Minibinder design against a Nocardia arizonensis WYL domain-containing protein

The target is a WYL domain-containing protein from Nocardia arizonensis, and the sequence used here may cover only one domain of it.

Target sequence: MPRNMWFSLCRMRCRVVPAASPDSQSKCSPYEHFYGRAGEHSERLVDPWGLVDKDGIWYLVAGTERGERTFRVDRITEATDTDETAHRPADFDLSSAWDQVVDAMEQRRSMTAATVLIAPELLPVLRDQQGRHCEVEGPVPDGRTRVRVTAPTPRMIAQQLAGWGAEIEVVAPRSVRDELTRIGAELVDRYARDPARLRERGHRPADAVPVADPGALERREP

The binder is a 64-residue miniprotein with three helices.

Starting binder sequence: MKAKSLSEIIVRMIKIVNEIKKNGKGENSKELREEFIELMKQLKEFGGSPNKEAFKSFLKLLKQ

The two are predicted to dock like this:
């Protein structure tokens, strides 16, 4: 830490414009909890802890009464310093705080996104299941709703969605559709066959004991 | 121009970024760019730590 020059840490008054769209939260969330009504400014008194940037977007890292927050600088229309003393935790480290912000943003950027179509009456269930990883994009002409679903990998999206069966359709990307196809084929191979037909195919399990209790144990385990 | 506090540095840097976005390139942008670089050096002295990407991103902003 550089020599502390004993200069006062002063609070800063900011006027913040709300996010351009409520559903554009994915650009600033969770590091910007601010959005107001359309066309309104919000005035905040904050403890400025540092400035950081990520890919040309500048963020203010600041303390508030609700804890550490990040604010997009391009949404701060006015900023003035004050003569009020700011508070910064003694163990605060801007590099560490910035690394955490970057890691969260990089993880969001590296996430796979899928375009999903679902009936409007089922949309609330999907949103509850996916939380913030489900963004509504709007209706399509056939009456369904287009939704953007995200996860770290195509396999994870497919795993989360496979249980929906035909009640959803993944339009893109191909990588997610391929994973769903694989899961479907595996499920058909595992569950669609009559036990008698499995034995008829000539590939008997090493243990030839007949299945007597369907609820107890898979034949393949031991 | 020597800032007296971290908040003074941050307020001025915010104003410079917004001024460049508002007025576009060419008008006073060279002087604002130089001031921003100086403020970044002062920010490091107060224990701020803009990473190397911050400077590179600022240059990209000026070229828009």
């Amino acid at each position: 830490m550089p020599r502390n020059m004993w200069f006062s840490l002063c609070r800063m008054r900011c006027r913040v414009v709300p996010a351009a769209s409520p559903d554009s939260q994915s650009k600033c969330s969770p590091y910007e909890h601010f959005y107001g009504r359309a066309g309104e400014h919000s005035e905040r008194l904050v403890d400025p802890w540092g400035l950081v940037d990520k890919d040309g977007i500048w963020y203010l890292v600041a303390g508030t009464e609700r804890g550490e927050r990040t604010f997009r600088v391009d949404r701060i229309t006015e900023a003035t310093d004050t003569d009020e003393t700011a508070h910064r935790p003694a163990d605060f480290d801007l590099s560490s705080a910035w690394d955490q912000v970057v890691d969260a943003m990089e993880q969001r950027r590296s996430m796979t996104a899928a375009t999903v179509l679902i009936a409007p009456e089922l949309l609330p269930v999907l949103r509850d299941q996916q939380g913030r990883h489900c963004e509504v994009e709007g209706p399509v002409p056939d009456g369904r709703t287009r939704v953007r679903v995200t996860a770290p990998t195509p396999r994870m999206i497919a795993q989360q969605l496979a249980g929906w069966g035909a009640e959803i359709e993944v339009v893109a990307p191909r990588s997610v559709r391929d994973e769903l196809t694989r899961i479907g084929a595996e499920l058909v191979d595992r569950y669609a066959r009559d036990p008698a037909r499995l034995r008829e195919r000539g590939h008997r399990p090493a243990d030839a004991v007949p299945v007597a209790d369907p609820g107890a144990l898979e034949r393949r385990e031991p | 121009m020597k800032a007296k506090s971290l908040s003074e540095i941050i307020v001025r840097m915010i104003k410079i970024v917004n001024e460049i976005k508002k007025n576009g390139k060419g008008e006073n942008s060279k002087e604002l760019r130089e001031e921003f670089i100086e403020l970044m050096k002062q920010l490091k002295e107060f224990g701020g730590s803009p990473n190397k990407e911050a400077f590179k991103s600022f240059l990209k902003l000026l070229k828009q």

The site spans target strand residues such as M12, L51, D53, W58 and A79 to D81, the helical residues V73 and D74, and loop residues including S8 to C10, G56, I76 and R88. Every structure and outcome described here is a computational prediction, not a measurement. In each step, a script makes one or more replacements in the template, meaning the best design so far, and the variant is compared with that template.

1. N18I and F36Y are made together in the starting design. Binder N18, on helix 1, hydrogen-bonds to the backbone of target I76, and F36, on helix 2, rests against target W58. The predicted effect is negative, and the template stays. The variant has no reliable placement on the target. Isoleucine cannot make the side-chain hydrogen bond of asparagine, and tyrosine adds a hydroxyl to a ring contact, so either could be responsible.

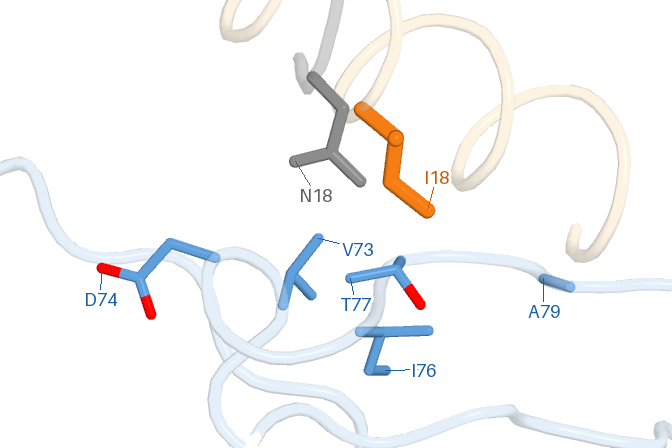
The N18I replacement near target V73, D74 and I76, with the old side chain in gray, the new one in orange and target residues in blue. Only one of the repeated predictions is pictured each time, with dashes for its possible hydrogen bonds; the text counts only contacts that most of the models share.

2. This step combines L6E, V11I, Q42M and L43H. On helix 1, L6 lies against target L9 and W49, and V11 against target M12, A79, T80 and D81. Q42 and L43, on helix 2, have no lasting contact with the target. The predicted effect is positive, and all four replacements enter the template. E6 still touches L9, and adds a salt bridge to target R88 and a backbone-to-backbone hydrogen bond with target S8. I11 meets the same residues as valine did, while M42 and H43 form no stable contacts. Binder N18 also engages target V73, and I10 loses target G50. The charge pair and a fuller fit at position 11 are plausible reasons, but neither is tested alone.

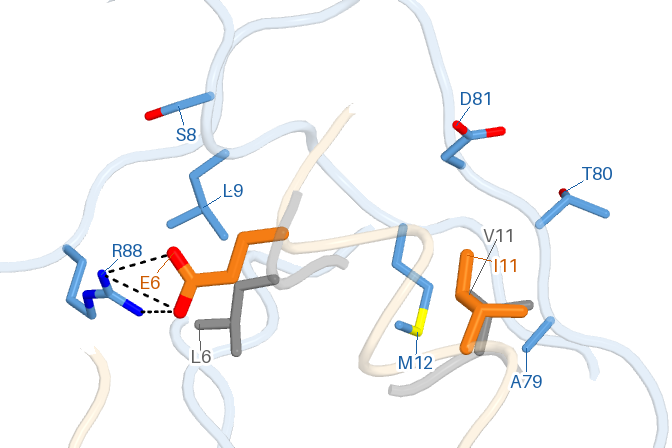
V11I and L6E with target S8, L9, M12, A79, T80, D81 and R88.

3. E53Q removes a negative charge from helix 3, where binder E53 only grazes target D53. The predicted effect is neutral, so the template is kept. Q53 is just as marginal a contact, and binder F46 settles against target F7. Removing an acid near another acid might be expected to help, but the two probably interact too little for it to matter.

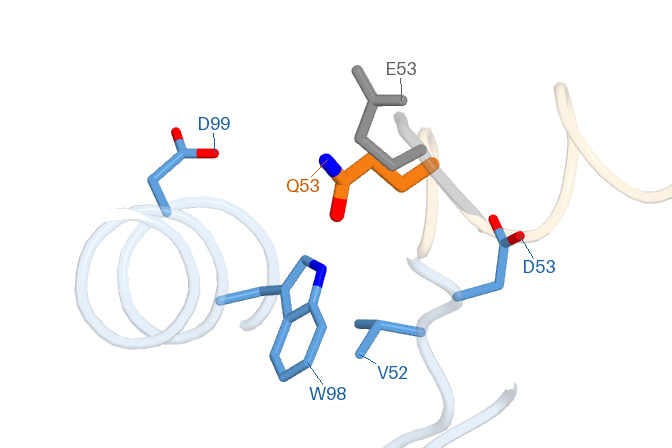
E53Q with target V52, D53, W98 and D99.

4. S5K and S7L replace two serines around the start of helix 1. Binder S5, in the preceding loop, brushes target S8, while S7 sits against target C10 and hydrogen-bonds to its backbone. The predicted effect is strongly negative, and both serines stay. No dependable binding pose emerges. Leucine is bulkier than serine and lacks its hydroxyl, which makes position 7 a suspect, although the lysine may also contribute.

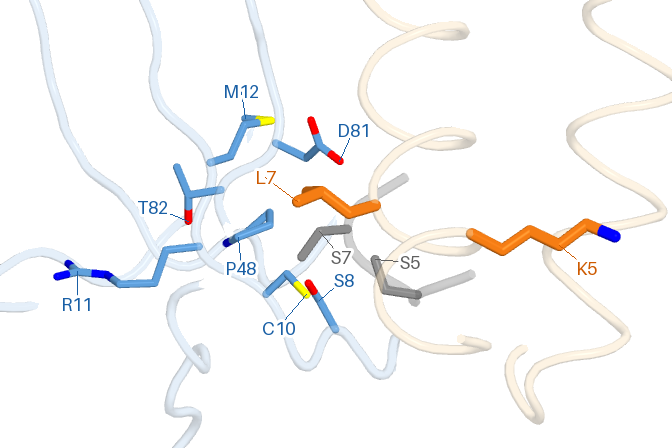
S7L and S5K with target S8, C10, M12 and P48.

5. S5N is paired with A54M. Binder S5 has only its light contact with target S8, and A54, on helix 3, touches target W58. Here the predicted effect is positive, and the pair is carried forward. N5 lies against target S8 and C10, and M54 reaches target L51 as well as W58. A long, flexible methionine can plausibly cover hydrophobic surface that alanine leaves open. Both positions gain contact, so the credit cannot be divided between them.

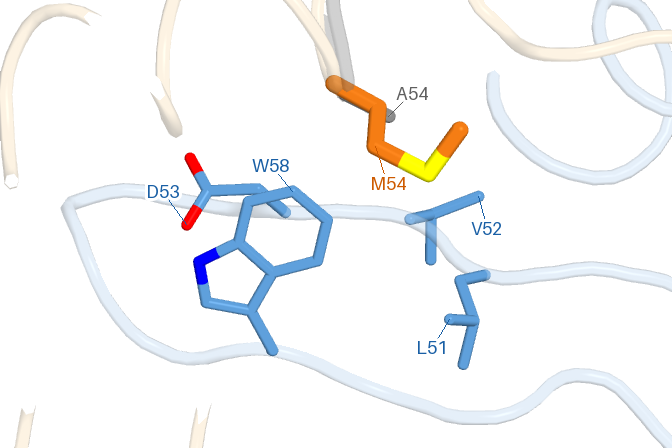
A54M with target L51, V52, D53 and W58.

6. S7E, made alone, replaces the serine that touches target C10 and hydrogen-bonds to its backbone. The predicted effect is strongly negative, and S7 is retained. The variant cannot be placed on the target with confidence. Glutamate is polar but longer and charged, so polarity alone does not seem sufficient. The position probably needs a short hydrogen-bonding group close to the target backbone.

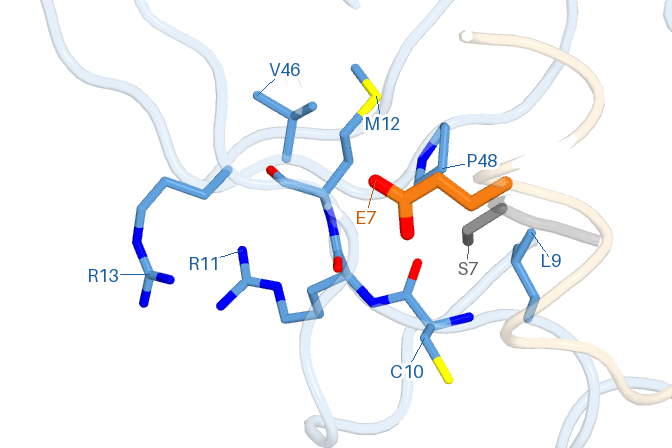
S7E, with the variant laid onto the template's pose, near target L9, C10, M12 and P48.

7. E45V changes a helix 2 residue that has no persistent contact with the target. The predicted effect is neutral, and the template does not change. V45 skims target F7, and neighbouring binder F46 comes to rest on the same ring. These contacts appear too peripheral to bring a net benefit.

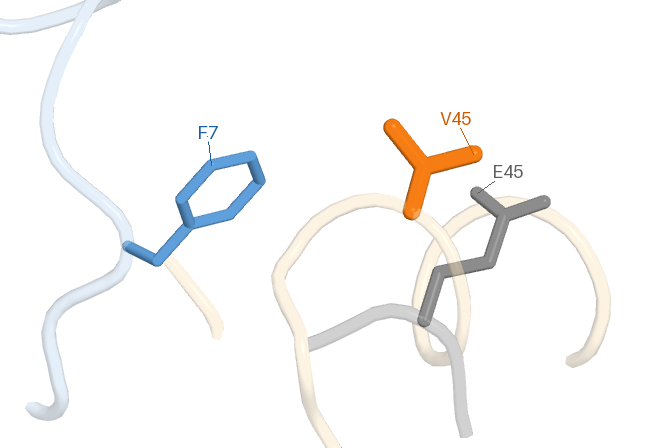
E45V with target F7.

8. E6K, I10V, K21R and G48E are introduced together. Binder E6 holds the salt bridge to target R88 and contacts target S8 and L9, while I10 lies on target P48 and L51. K21 hydrogen-bonds to the backbone of target G56, and G48, in a loop, just reaches R88. The predicted effect is strongly negative, and none is kept. The binder shifts on the target. K6 keeps the S8 and L9 contacts and adds target F7, as does binder F46, but it puts a positive charge beside R88. V10 loses P48, and R21 lies against target D74 instead of bonding to G56. E48 forms its own salt bridge to R88, which does not rescue the variant. Charge repulsion and reduced packing are likely causes, though their shares are unknown.

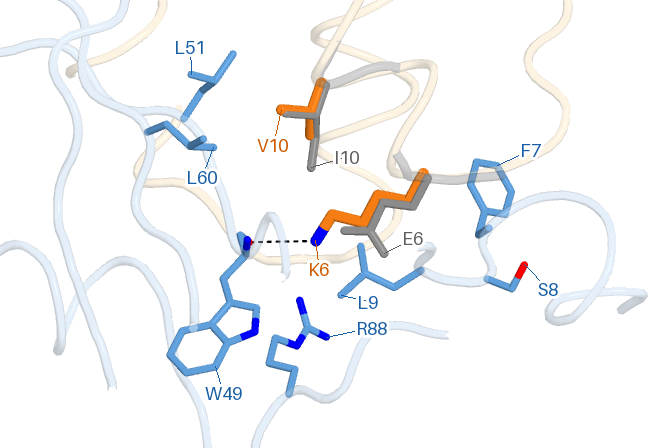
E6K and I10V with target F7, S8, L9, L51 and R88.

9. F58K replaces a helix 3 phenylalanine that lightly touches target W58. The predicted effect is negative, so F58 stays. K58 makes no consistent target contact, while binder N51 picks up target S95. So small a change in contacts hardly explains the result. The phenylalanine may also help pack the binder's helices together, a role for which a charged lysine is poorly suited.

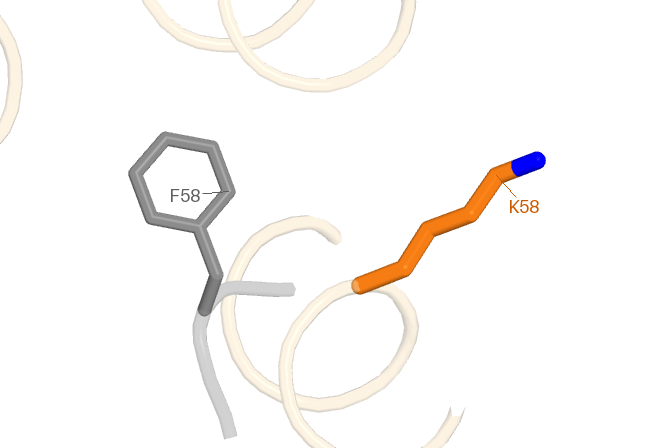
F58K, with the old binder laid onto the new pose and no target residue close enough to be drawn.

10. E6P and K21A alter opposite ends of helix 1. Binder E6 touches target L9, pairs with R88 and makes a backbone hydrogen bond with S8, and binder K21 bonds to the backbone of target G56. For this pair the predicted effect is strongly negative, and the template is unchanged. No trustworthy pose is found. Proline has neither a charge nor a backbone NH, and alanine cannot supply the lysine's hydrogen bond. Either loss, or both, could account for the result.

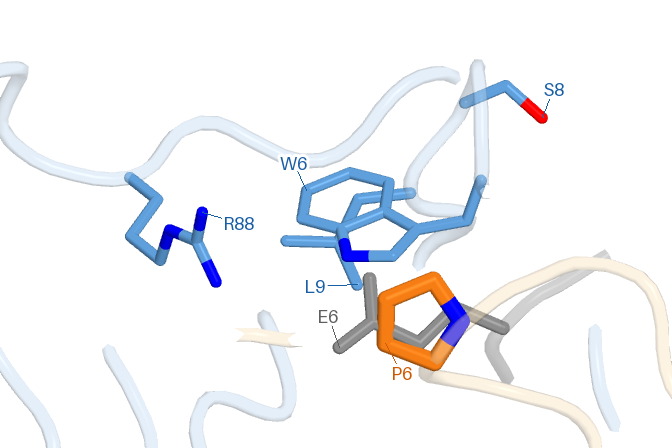
E6P with target W6, S8, L9 and R88.

11. S7I puts a branched hydrophobic residue in place of the serine bonded to the backbone of target C10. The predicted effect is strongly negative, and the serine remains. Again the complex has no well-defined arrangement. Leucine, glutamate and isoleucine are all larger than serine and lack its hydroxyl, and the latter two are unfavorable as single replacements. Crowding, loss of the hydrogen bond, or both would fit all three.

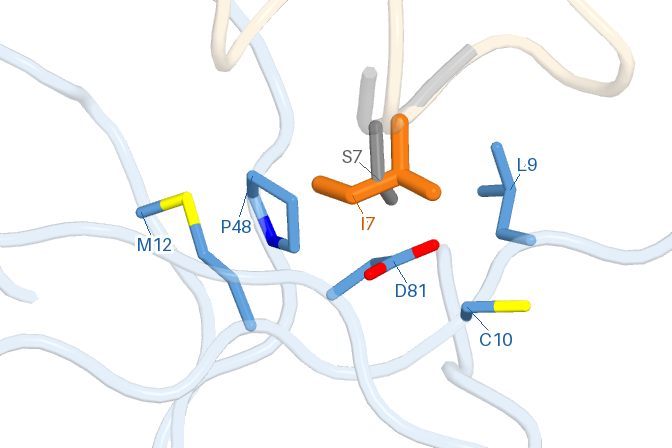
S7I with target L9, C10, M12, P48 and D81.

12. This step makes N5L, K21S, F46N and G47Y. Binder N5 lies against target S8 and C10, and K21 bonds to the backbone of target G56. F46, on helix 2, has no regular target contact, and G47, in the following loop, grazes target R88. The predicted effect is strongly negative, and all four are dropped. Without a credible pose, the cause is unclear. Besides disturbing contacts at positions 5 and 21, the replacements could upset the binder's fold by removing an aromatic residue and a flexible loop glycine.

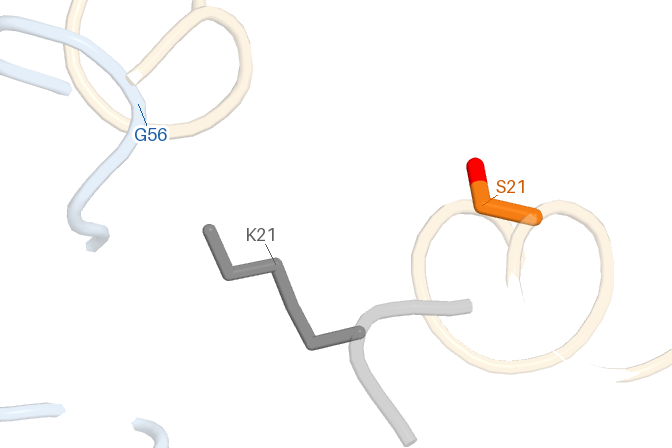
K21S, with the variant laid onto the template's pose, near target G56.

13. V17Y enlarges a helix 1 residue that sits against target W58 and V73. The predicted effect is positive, and Y17 joins the template. The tyrosine keeps both contacts, extends to target D74 and hydrogen-bonds to the backbone of target G56 and W58. Binder S57 gains a hydrogen bond to W58, while K21 gives up its bond to G56. Tyrosine probably suits this spot because its ring covers hydrophobic surface while its hydroxyl reaches the backbone beyond.

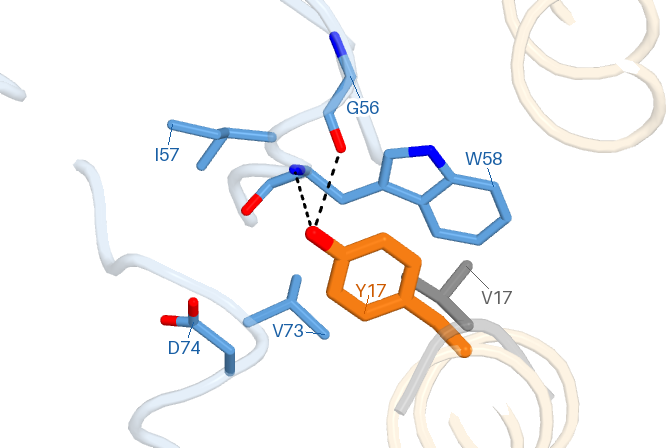
V17Y with target G56, I57, W58, V73 and D74.

14. Y17L replaces that tyrosine, which contacts target W58, V73 and D74 and bonds to the backbone of G56 and W58. The predicted effect is negative, and Y17 is kept. L17 still touches W58 and V73 but loses D74 and the hydrogen bonds. Binder K21 forms a salt bridge with D74, though it also comes near the like-charged target R72. Binder M54 loses target V52 and D53, and E8 loses target D81. Hydrophobic bulk alone does not seem to match the reach and hydrogen bonding of tyrosine.

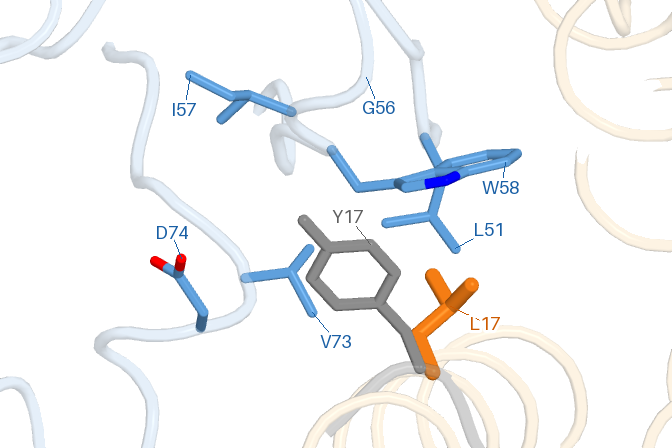
Y17L with target L51, G56, W58, V73 and D74.

15. N28V and E53S change a loop residue and a helix 3 residue, neither of which holds a stable contact with the target. The predicted effect is negative, and the template stands. V28 makes no lasting contact either, and S53 only brushes target D53. Binder N5 loses target C10, and E8 loses target D81. The local contacts do not explain the outcome. An indirect effect on loop shape or helix stability is possible.

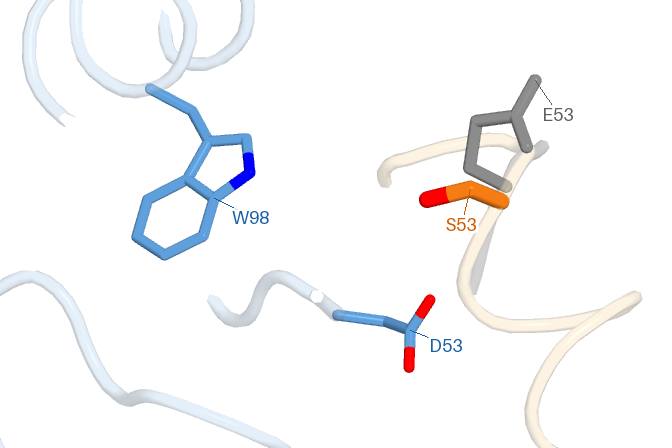
E53S with target D53 and W98.

The best design overall is the template from step 13, carrying S5N, L6E, V11I, V17Y, Q42M, L43H and A54M. Relative to the starting design, the combined predicted effect is strongly positive, and the interface is modelled with confidence.

Final binder sequence: MKAKNESEIIIRMIKIYNEIKKNGKGENSKELREEFIELMKMHKEFGGSPNKEMFKSFLKLLKQ

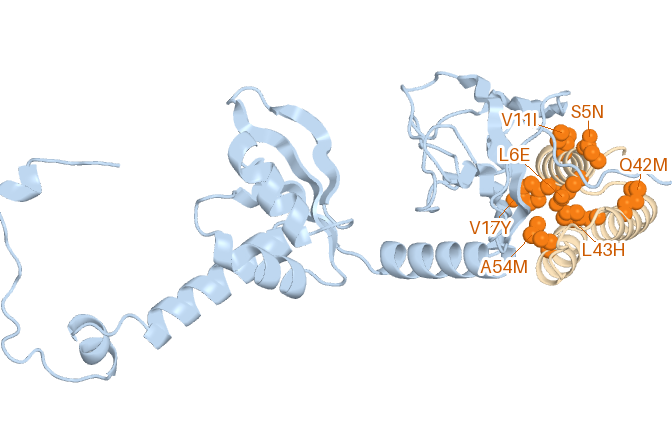
The whole final complex, with the target in pale blue, the binder in pale orange and side chains that differ from the start as orange spheres.

The predictions favor a binder whose first helix carries most of the interface, with hydrophobic packing in the middle and polar anchors at each end. At one end, they favor serine at position 7 against the backbone of target C10. Glutamate at position 6, facing target R88, and asparagine at position 5 accompany improvements, though neither is tested alone. In the middle, binder I10, I11, M13 and I14 cover the patch formed by target M12, P48, L51, V73, I76 and A79. At the other end, tyrosine at position 17 is preferred over valine or leucine, and N18 bonds to the backbone of target V73 and I76. Binder F36, M54 and F58 add hydrophobic contact around target W58, with S57 hydrogen-bonding to it and to target D53.

The predictions argue most clearly against larger residues at position 7, leucine in place of Y17 and lysine in place of F58. Lysine or proline at position 6, valine at position 10 and isoleucine at position 18 also look risky, though each appears only alongside other replacements. The peripheral replacements E45V and E53Q bring no predicted gain.